# Mutating a minibinder against Inhibitor of KinA

The target was Inhibitor of KinA from Flavobacteriaceae.

Target sequence: MQIKPSINRLGEKAILLQWDFNIAPENLNWLLSIKQILQKHVIESKVQIINTYNSLLMTYNCSIENIYNDFNALKSYDFTGISYEDFKGKLYKLPVCYDVEFGLDLDELARRNSLTASEIIHLHTQPVYTLYFMGFLPGFLYLGGMKERLKISRKKEPRTSVLKGAVGIAENQTGIYPNSSPAGWQIIGNCPVELFNAHTENPCPFKAGDQIQFYSVSKQEYDKIKQQIKAGKYILKPESHA

Starting binder: GMTEKEKKEKEVRDLLVEAIDIAVEIGRQQRISPVLDDVNGYKDDLDDAIKMLKLYVAAFKKKKAKIEAGEDDDNDDN

Predicted starting complex, target first:
């Protein structure tokens, strides 16, 4: 595992720290621990630090913050002495209906990967996924931990529209479309839960390091959950870690 | 002079910096994470990286225009 990142300026307003480690929950925990340590003990500026799977980006308002002092501090910092912290996020269980009206590409995935629909649902719901970062669309969560047997390329011809809540797979990734949109991912189900709402006090409850596990629901249970959400009676709550 | 590969690498960096600058200006820095991930994922295909970065820059410019017009609603952002 690479301990010392490359550290480079990106234009006048950003510093990029880049590691070359694999995508894994323990490496995300390491990255988030580093983020906290750097913010608290190394850089002087109180700037936003964002992460990807294996990098940190610091962005500056140069009329206020001193990027040069922070860059020098980062370049001289000894990364080898950092204590690993077990950064535990919250666990959320999310319902998905995999019925054929939603699982538009279930049959295609089954044929291409030599699986039954039942096997696909099992493989998709068994893992506890880790949230790494938010997608370009607000509420689109980048998850890691999908089983290799579910890997499938993007569609050659994207759909012009998929439903809000569409659950998709592309390459080694799975996710949920937060709104109706064009889509290049293979669609296997629908999640009735709203993952982002800009008009609430807490528009998105999820943070990097949180965990997601899907569970299968019937169309009747899906409709019940939709009704509870419409009535303002559905509350997405985290569970205790097992 | 610069090789064709070096010219494309410069264009990738310049577009990435432009996307970052716009995101910072409009207070949407969290949206840069997928941009960085895509640039890394396309490192062996600079033409694809450039295409994707141009789409991201255009999307950030469109978002900036919506914010300036007072029309921003992150719920409907595509």
């Amino acid at each position: 595992m690479q301990i010392k990142p490359s550290i480079n300026r990106l234009g006048e307003k950003a510093i990029l720290l880049q590691w070359d480690f694999n995508i894994a929950p323990e490496n995300l925990n390491w990255l988030l621990s580093i983020k906290q340590i750097l913010q608290k003990h190394v850089i002087e500026s109180k700037v936003q630090i964002i992460n990807t799977y294996n990098s940190l980006l610091m962005t500056y308002n140069c009329s206020i913050e001193n990027i040069y002092n922070d860059f020098n501090a980062l370049k001289s910092y000894d990364f080898t002495g950092i204590s690993y912290e077990d950064f535990k996020g919250k666990l959320y269980k999310l319902p998905v209906c995999y019925d054929v009206e939603f699982g538009l590409d279930l049959d295609e995935l089954a044929r291409r990967n030599s699986l039954t629909a039942s096997e696909i649902i099992h493989l998709h719901t068994q893992p506890v996924y880790t949230l790494y970062f938010m997608g370009f669309l607000p509420g689109f969560l980048y998850l890691g931990g999908m089983k290799e047997r579910l890997k499938i390329s993007r569609k050659k011809e994207p759909r012009t529209s998929v439903l809000k809540g569409a659950v998709g797979i592309a390459e080694n990734q799975t996710g949920i479309y937060p709104n109706s949109s064009p889509a290049g991912w293979q669609i296997i189900g629908n999640c009735p839960v709203e993952l982002f709402n800009a008009h609430t006090e807490n528009p998105c409850p999820f943070k990097a390091g949180d965990q997601i596990q899907f569970y299968s629901v019937s169309k009747q249970e899906y409709d019940k959950i939709k009704q509870q959400i419409k009535a303002g009676k559905y509350i997405l709550k985290p569970e205790s870690h097992a | 002079g610069m090789t064709e590969k070096e010219k494309k690498e410069k264009e990738v960096r310049d577009l990435l910096v432009e996307a970052i600058d716009i995101a910072v200006e409009i207070g949407r820095q969290q949206r840069i994470s997928p941009v960085l991930d895509d640039v890394n994922g396309y490192k062996d295909d600079l033409d694809d990286a450039i295409k994707m970065l141009k789409l991201y820059v255009a999307a950030f410019k469109k978002k900036k225009a919506k914010i300036e017009a007072g029309e921003d609603d992150d719920n409907d952002d595509n």

All structures and binding effects below were predicted from computer-generated models of the interface, and none was measured.

## 1. D77W

Incorporating D77W was predicted to leave affinity about the same. In the binder's tail, D77 had no stable partner, whereas tryptophan lay against target N179. Binder D38 also gained a hydrogen bond to target W185. These added contacts brought no clear benefit, so the starting design remained the template, the best design so far on which each variant was built.

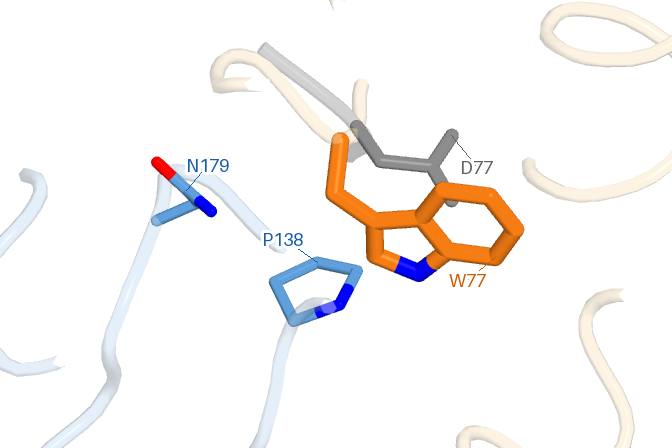
D77W beside target P138 and N179, with the old side chain gray, the new one orange and target residues blue. Each close-up shows one of several predicted models, with close polar atoms joined by dashes; only those that persist from model to model count as bonds in the text.

## 2. D21Y+D37V

For D21Y+D37V, the predicted outcome was a loss of affinity. Binder D21 had only grazed target K13, and binder D37 had grazed target T52 and Y53. The variant could not be placed reliably on the target, and those faint contacts did not explain the loss. Neither mutation was kept.

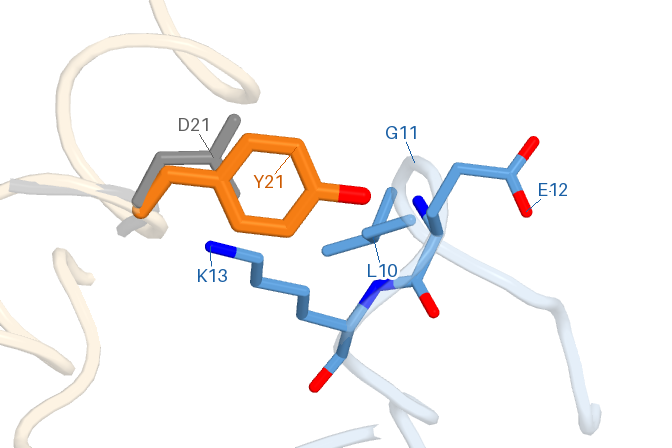
D21Y overlaid on the earlier pose, near target L10, G11, E12 and K13.

## 3. I32L

With I32L, the models indicated that binding would probably improve. In the binder's second helix, isoleucine had rested on target I50 and L57. Leucine retained only L57, while binder I20 gained contact with target A14. Moving the side-chain branch away from the backbone may have let the helices settle better on this hydrophobic sheet. The variant became the template.

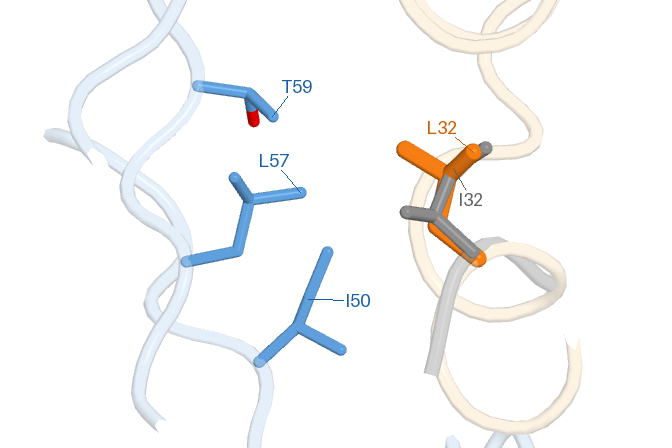
I32L near target I50, L57 and T59, with the old binder overlaid on the new pose.

## 4. D38W+A59W

Engineered into the template, D38W+A59W loosened predicted binding. Binder D38 had formed a salt bridge with target R154 and a hydrogen bond to the backbone of target G184, but tryptophan merely leaned on the arginine. In the third helix, binder position 59 exchanged target P182 for F136. Losing the polar bonds was a plausible cause, although bulk at 59 could also have contributed. The pair was dropped.

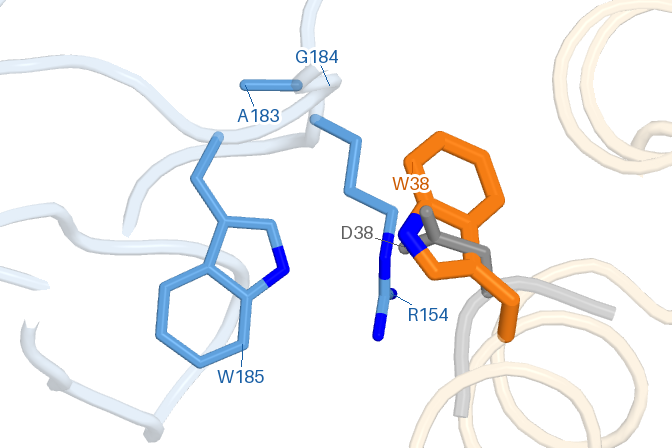
D38W beside target R154, A183, G184 and W185.

## 5. Y42G+D77E

Incorporating Y42G+D77E made little difference to computed affinity. Glycine removed binder Y42's packing against target R154 and G184 and its hydrogen bond to the K155 backbone. In the tail, glutamate lost the bond that D77 made to target S180 in this template. The binder shifted, and its N40 gained a hydrogen bond to target Q18, which may have compensated. The template was unchanged.

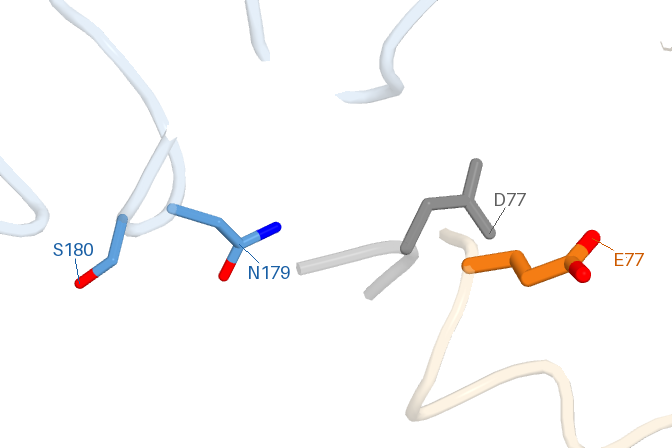
D77E near target N179 and S180.

## 6. S33L+Y56L

For S33L+Y56L, the prediction was a large loss of affinity. Binder S33 had hydrogen bonded to the backbone of target N51 and, through its own backbone, to target Y142. Binder Y56 had covered target P182. No dependable pose emerged for the variant. Leucine may have been too large and nonpolar for the serine's site, but neither mutation was tested alone, and both were discarded.

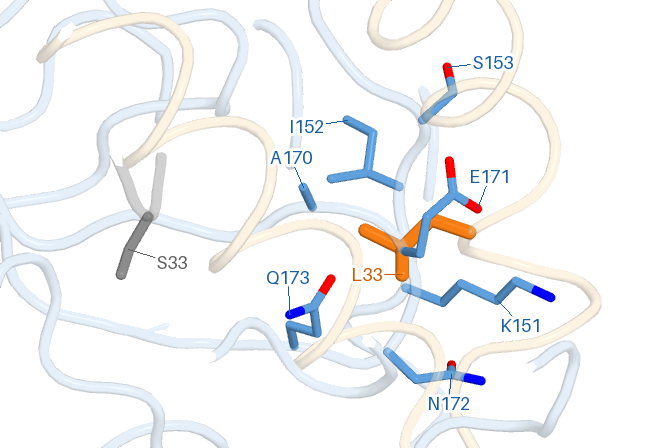
S33L overlaid on the earlier pose, with target residues including S153, E171 and Q173.

## 7. Q29M

With Q29M, binding was expected to be severely compromised. Binder Q29, in the second helix, had lain against target T59, and the methionine variant had no convincing placement. That contact alone did not account for so large an effect. The template stood.

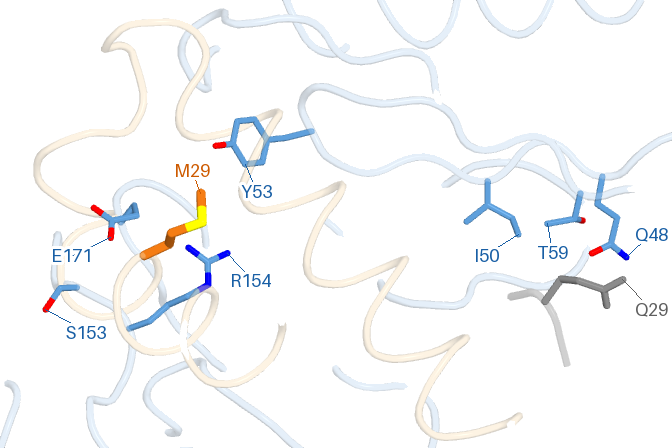
Q29M overlaid on the earlier pose, with target residues including Q48, I50 and T59.

## 8. V17I+Q29P

Engineered into the template, V17I+Q29P tightened modelled binding. Binder I17 kept valine's partners, target L10 and G11, with a larger hydrophobic side chain. Binder P29 kept target T59 and added Q48, while binder S33 gained contact with target G139. Unlike flexible methionine, proline may have steadied the beginning of the second helix, although the gain could not be assigned to either mutation. Both were carried forward.

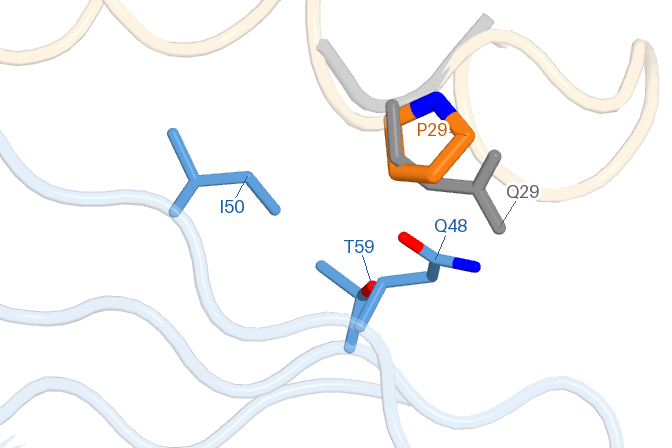
Q29P beside target Q48, I50 and T59.

## 9. D37E+D77T

Incorporating D37E+D77T was predicted to reduce affinity. Binder D37 by now sat against target Y142 and W185, with a salt bridge to R154 and hydrogen bonds to R154 and W185. Glutamate instead lay against target Y53 and F133, and neighboring contacts rearranged: binder Q30 and R31 lost their packing against target L137 and N179, respectively. Binder position 77 gave up only glancing contacts. Glutamate may therefore have been too long despite its matching charge, though it was not tested alone. Neither mutation was retained.

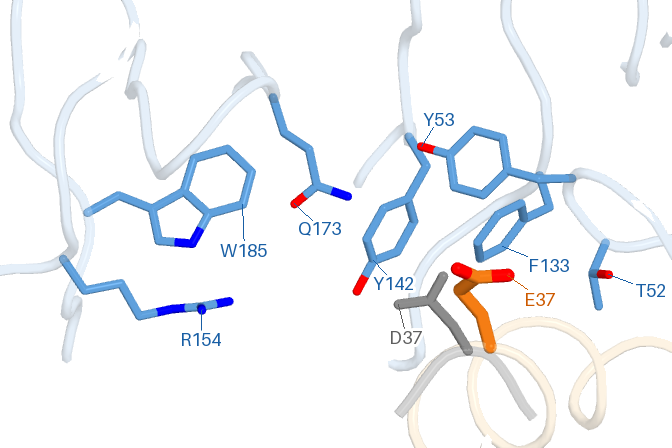
D37E among target Y53, F133, Y142, R154 and W185.

## 10. V39L+M52I

For V39L+M52I, the predicted outcome was essentially unchanged affinity. Binder position 39 had no lasting target contact with either side chain. In the third helix, M52 had touched target P158, P182 and A183, while isoleucine reached only P158. Binder S33 traded its hydrogen bond to the backbone of target N51 for one to that of F140. The template stayed as it was.

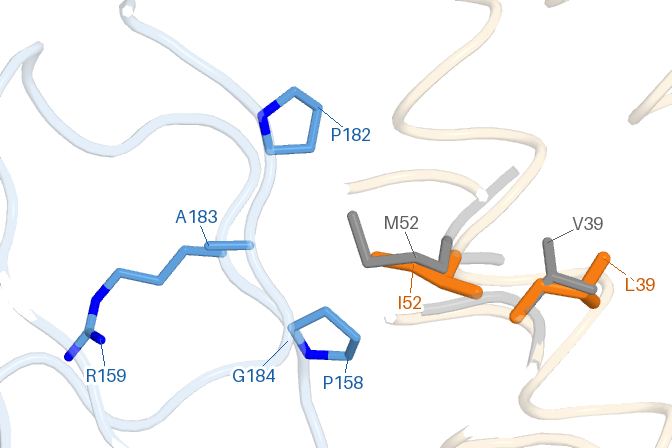
M52I and V39L, with target P158, R159, P182, A183 and G184.

## 11. M52I+N78Q

With M52I+N78Q, the models suggested that binding would improve. This time binder I52 contacted target P158 and A183, and binder Y42 also reached P158. At the binder's end, N78 had brushed target L163, K164 and K226, while glutamine brushed only K164. Packing around target P158 may have helped, but M52I had brought no gain alongside V39L, so it could not take the credit alone. This variant became the template.

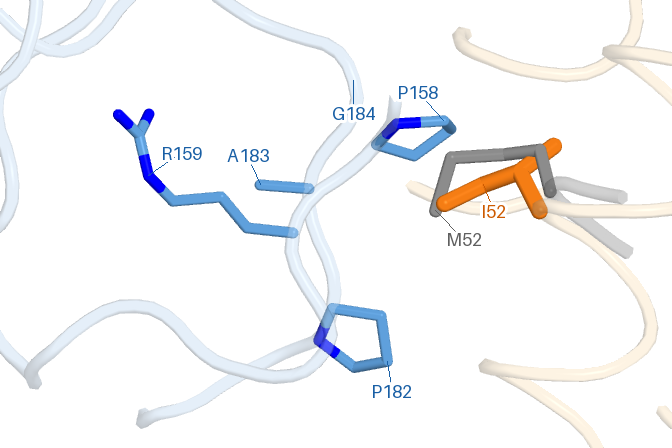
M52I near target P158, R159, P182, A183 and G184.

## 12. L36I+D73S

Engineered into the template, L36I+D73S weakened predicted binding. Binder position 36 still touched target T52 and L57, but binder I20 lost L57. In the tail, serine only skimmed target H199, to which D73 had hydrogen bonded, and binder N75 lost its bond to the backbone of target A198. Either region could have been responsible, and the pair was dropped.

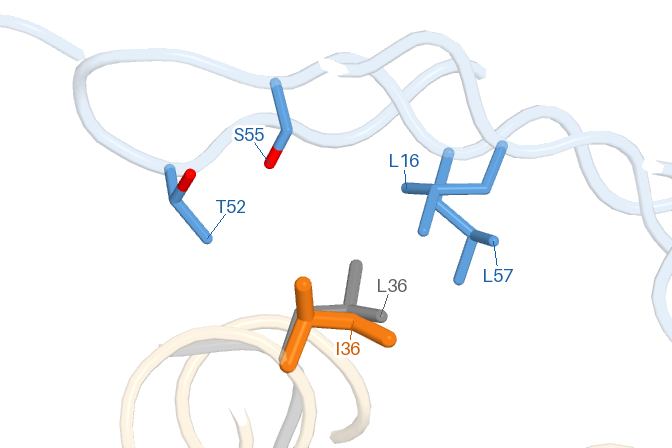
L36I beside target L16, T52, S55 and L57.

## 13. I17H+D37W

Incorporating I17H+D37W sharply reduced computed affinity. Binder H17 kept target L10 and G11 and added a hydrogen bond to the G11 backbone, but binder R13, L16 and I20 lost contacts along the same helix. Binder W37 lay against target I23, Y53, F133 and Y142, giving up aspartate's bonds to R154, Q173 and W185. Hydrophobic packing apparently could not replace that polar network, though histidine may have shared the blame. Neither mutation was kept.

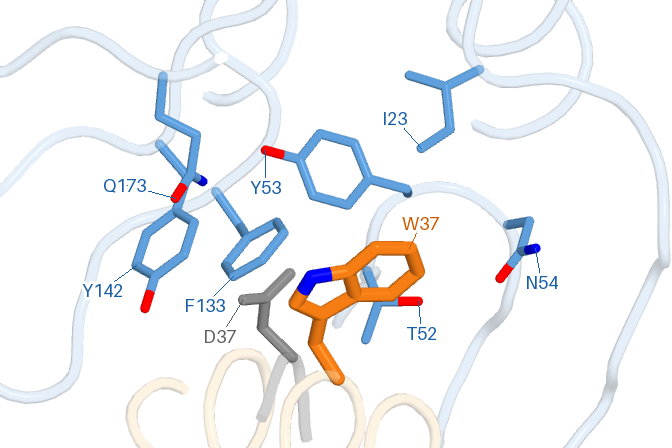
D37W among target I23, Y53, F133, Y142 and Q173.

## 14. I20Y+V24Y

For I20Y+V24Y, the prediction was a steep loss of affinity. In the first helix, binder I20 had fitted against target L10, A14 and L57, and binder V24 against target K13, T59 and N61. The variant gave no trustworthy pose, perhaps because the aromatic rings could not fit between helix and sheet. It was set aside.

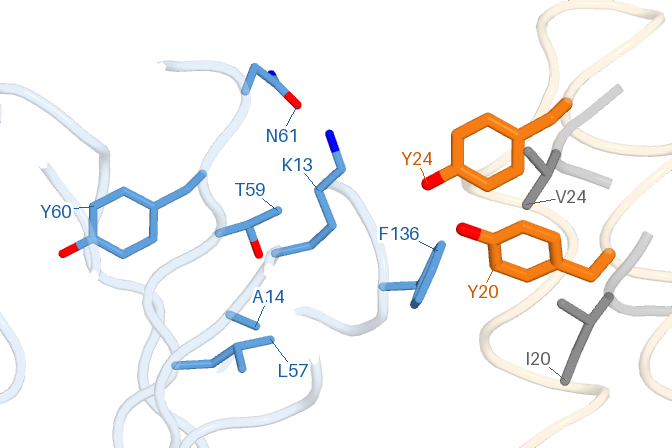
I20Y and V24Y overlaid on the earlier pose, near target K13, A14, L57, T59 and N61.

## 15. D73N

With D73N, binding was expected to be greatly impaired. The hydrogen bond from this tail position to target H199 disappeared. Farther away, binder I20 lost target L57, and binder S33 lost hydrogen bonds to target N51 and Y142. Asparagine resembles aspartate in shape but is neutral, so the charge probably mattered, a reading consistent with the earlier D73S variant. The template kept D73.

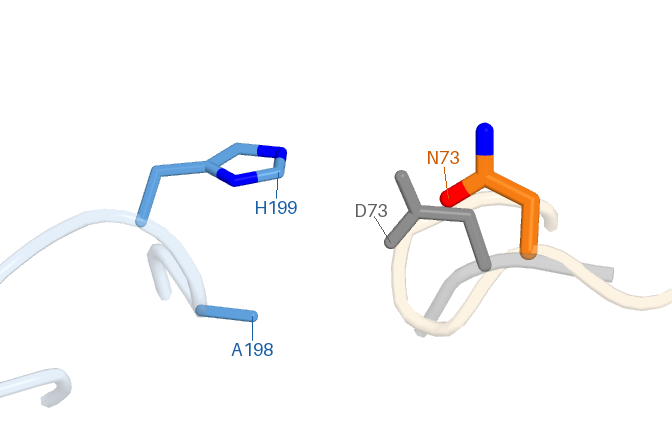
D73N beside target A198 and H199.

## What the predictions favored

The best design was variant 11, which carried V17I+Q29P+I32L+M52I+N78Q. It had a confidently modelled interface and was predicted to bind far better than the start.

Final binder: GMTEKEKKEKEVRDLLIEAIDIAVEIGRPQRLSPVLDDVNGYKDDLDDAIKILKLYVAAFKKKKAKIEAGEDDDNDDQ

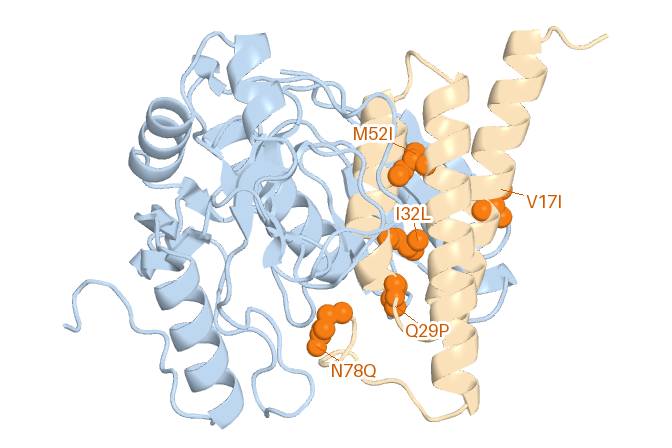
The final complex, with the target pale blue, the binder pale orange and side chains that differ from the start as orange spheres.

Against the target's sheet around L10, I50, L57 and T59, the predictions favored moderately sized nonpolar side chains: binder I17, I20, V24, P29, L32 and L36. Of these, only L32 had its benefit shown in isolation. Paired tyrosines at 20 and 24, and methionine at 29, were strongly disfavored.

At the polar center, the favored designs kept a small hydrogen-bonding serine at binder position 33 and short acidic side chains at 37 and 38, facing target R154. Every variant that replaced one of these fared worse, although each also carried another mutation.

The binder's third helix covered target P158 and P182 with I52, L55, Y56 and a small A59, and in the tail the models preferred aspartate at 73, opposite target H199. Binder positions 39, 42 and 77 appeared more tolerant. Overall, the predictions favored modest changes in hydrophobic shape, while avoiding extra aromatic bulk at packed sites and any replacement of binder D37, D38 or D73.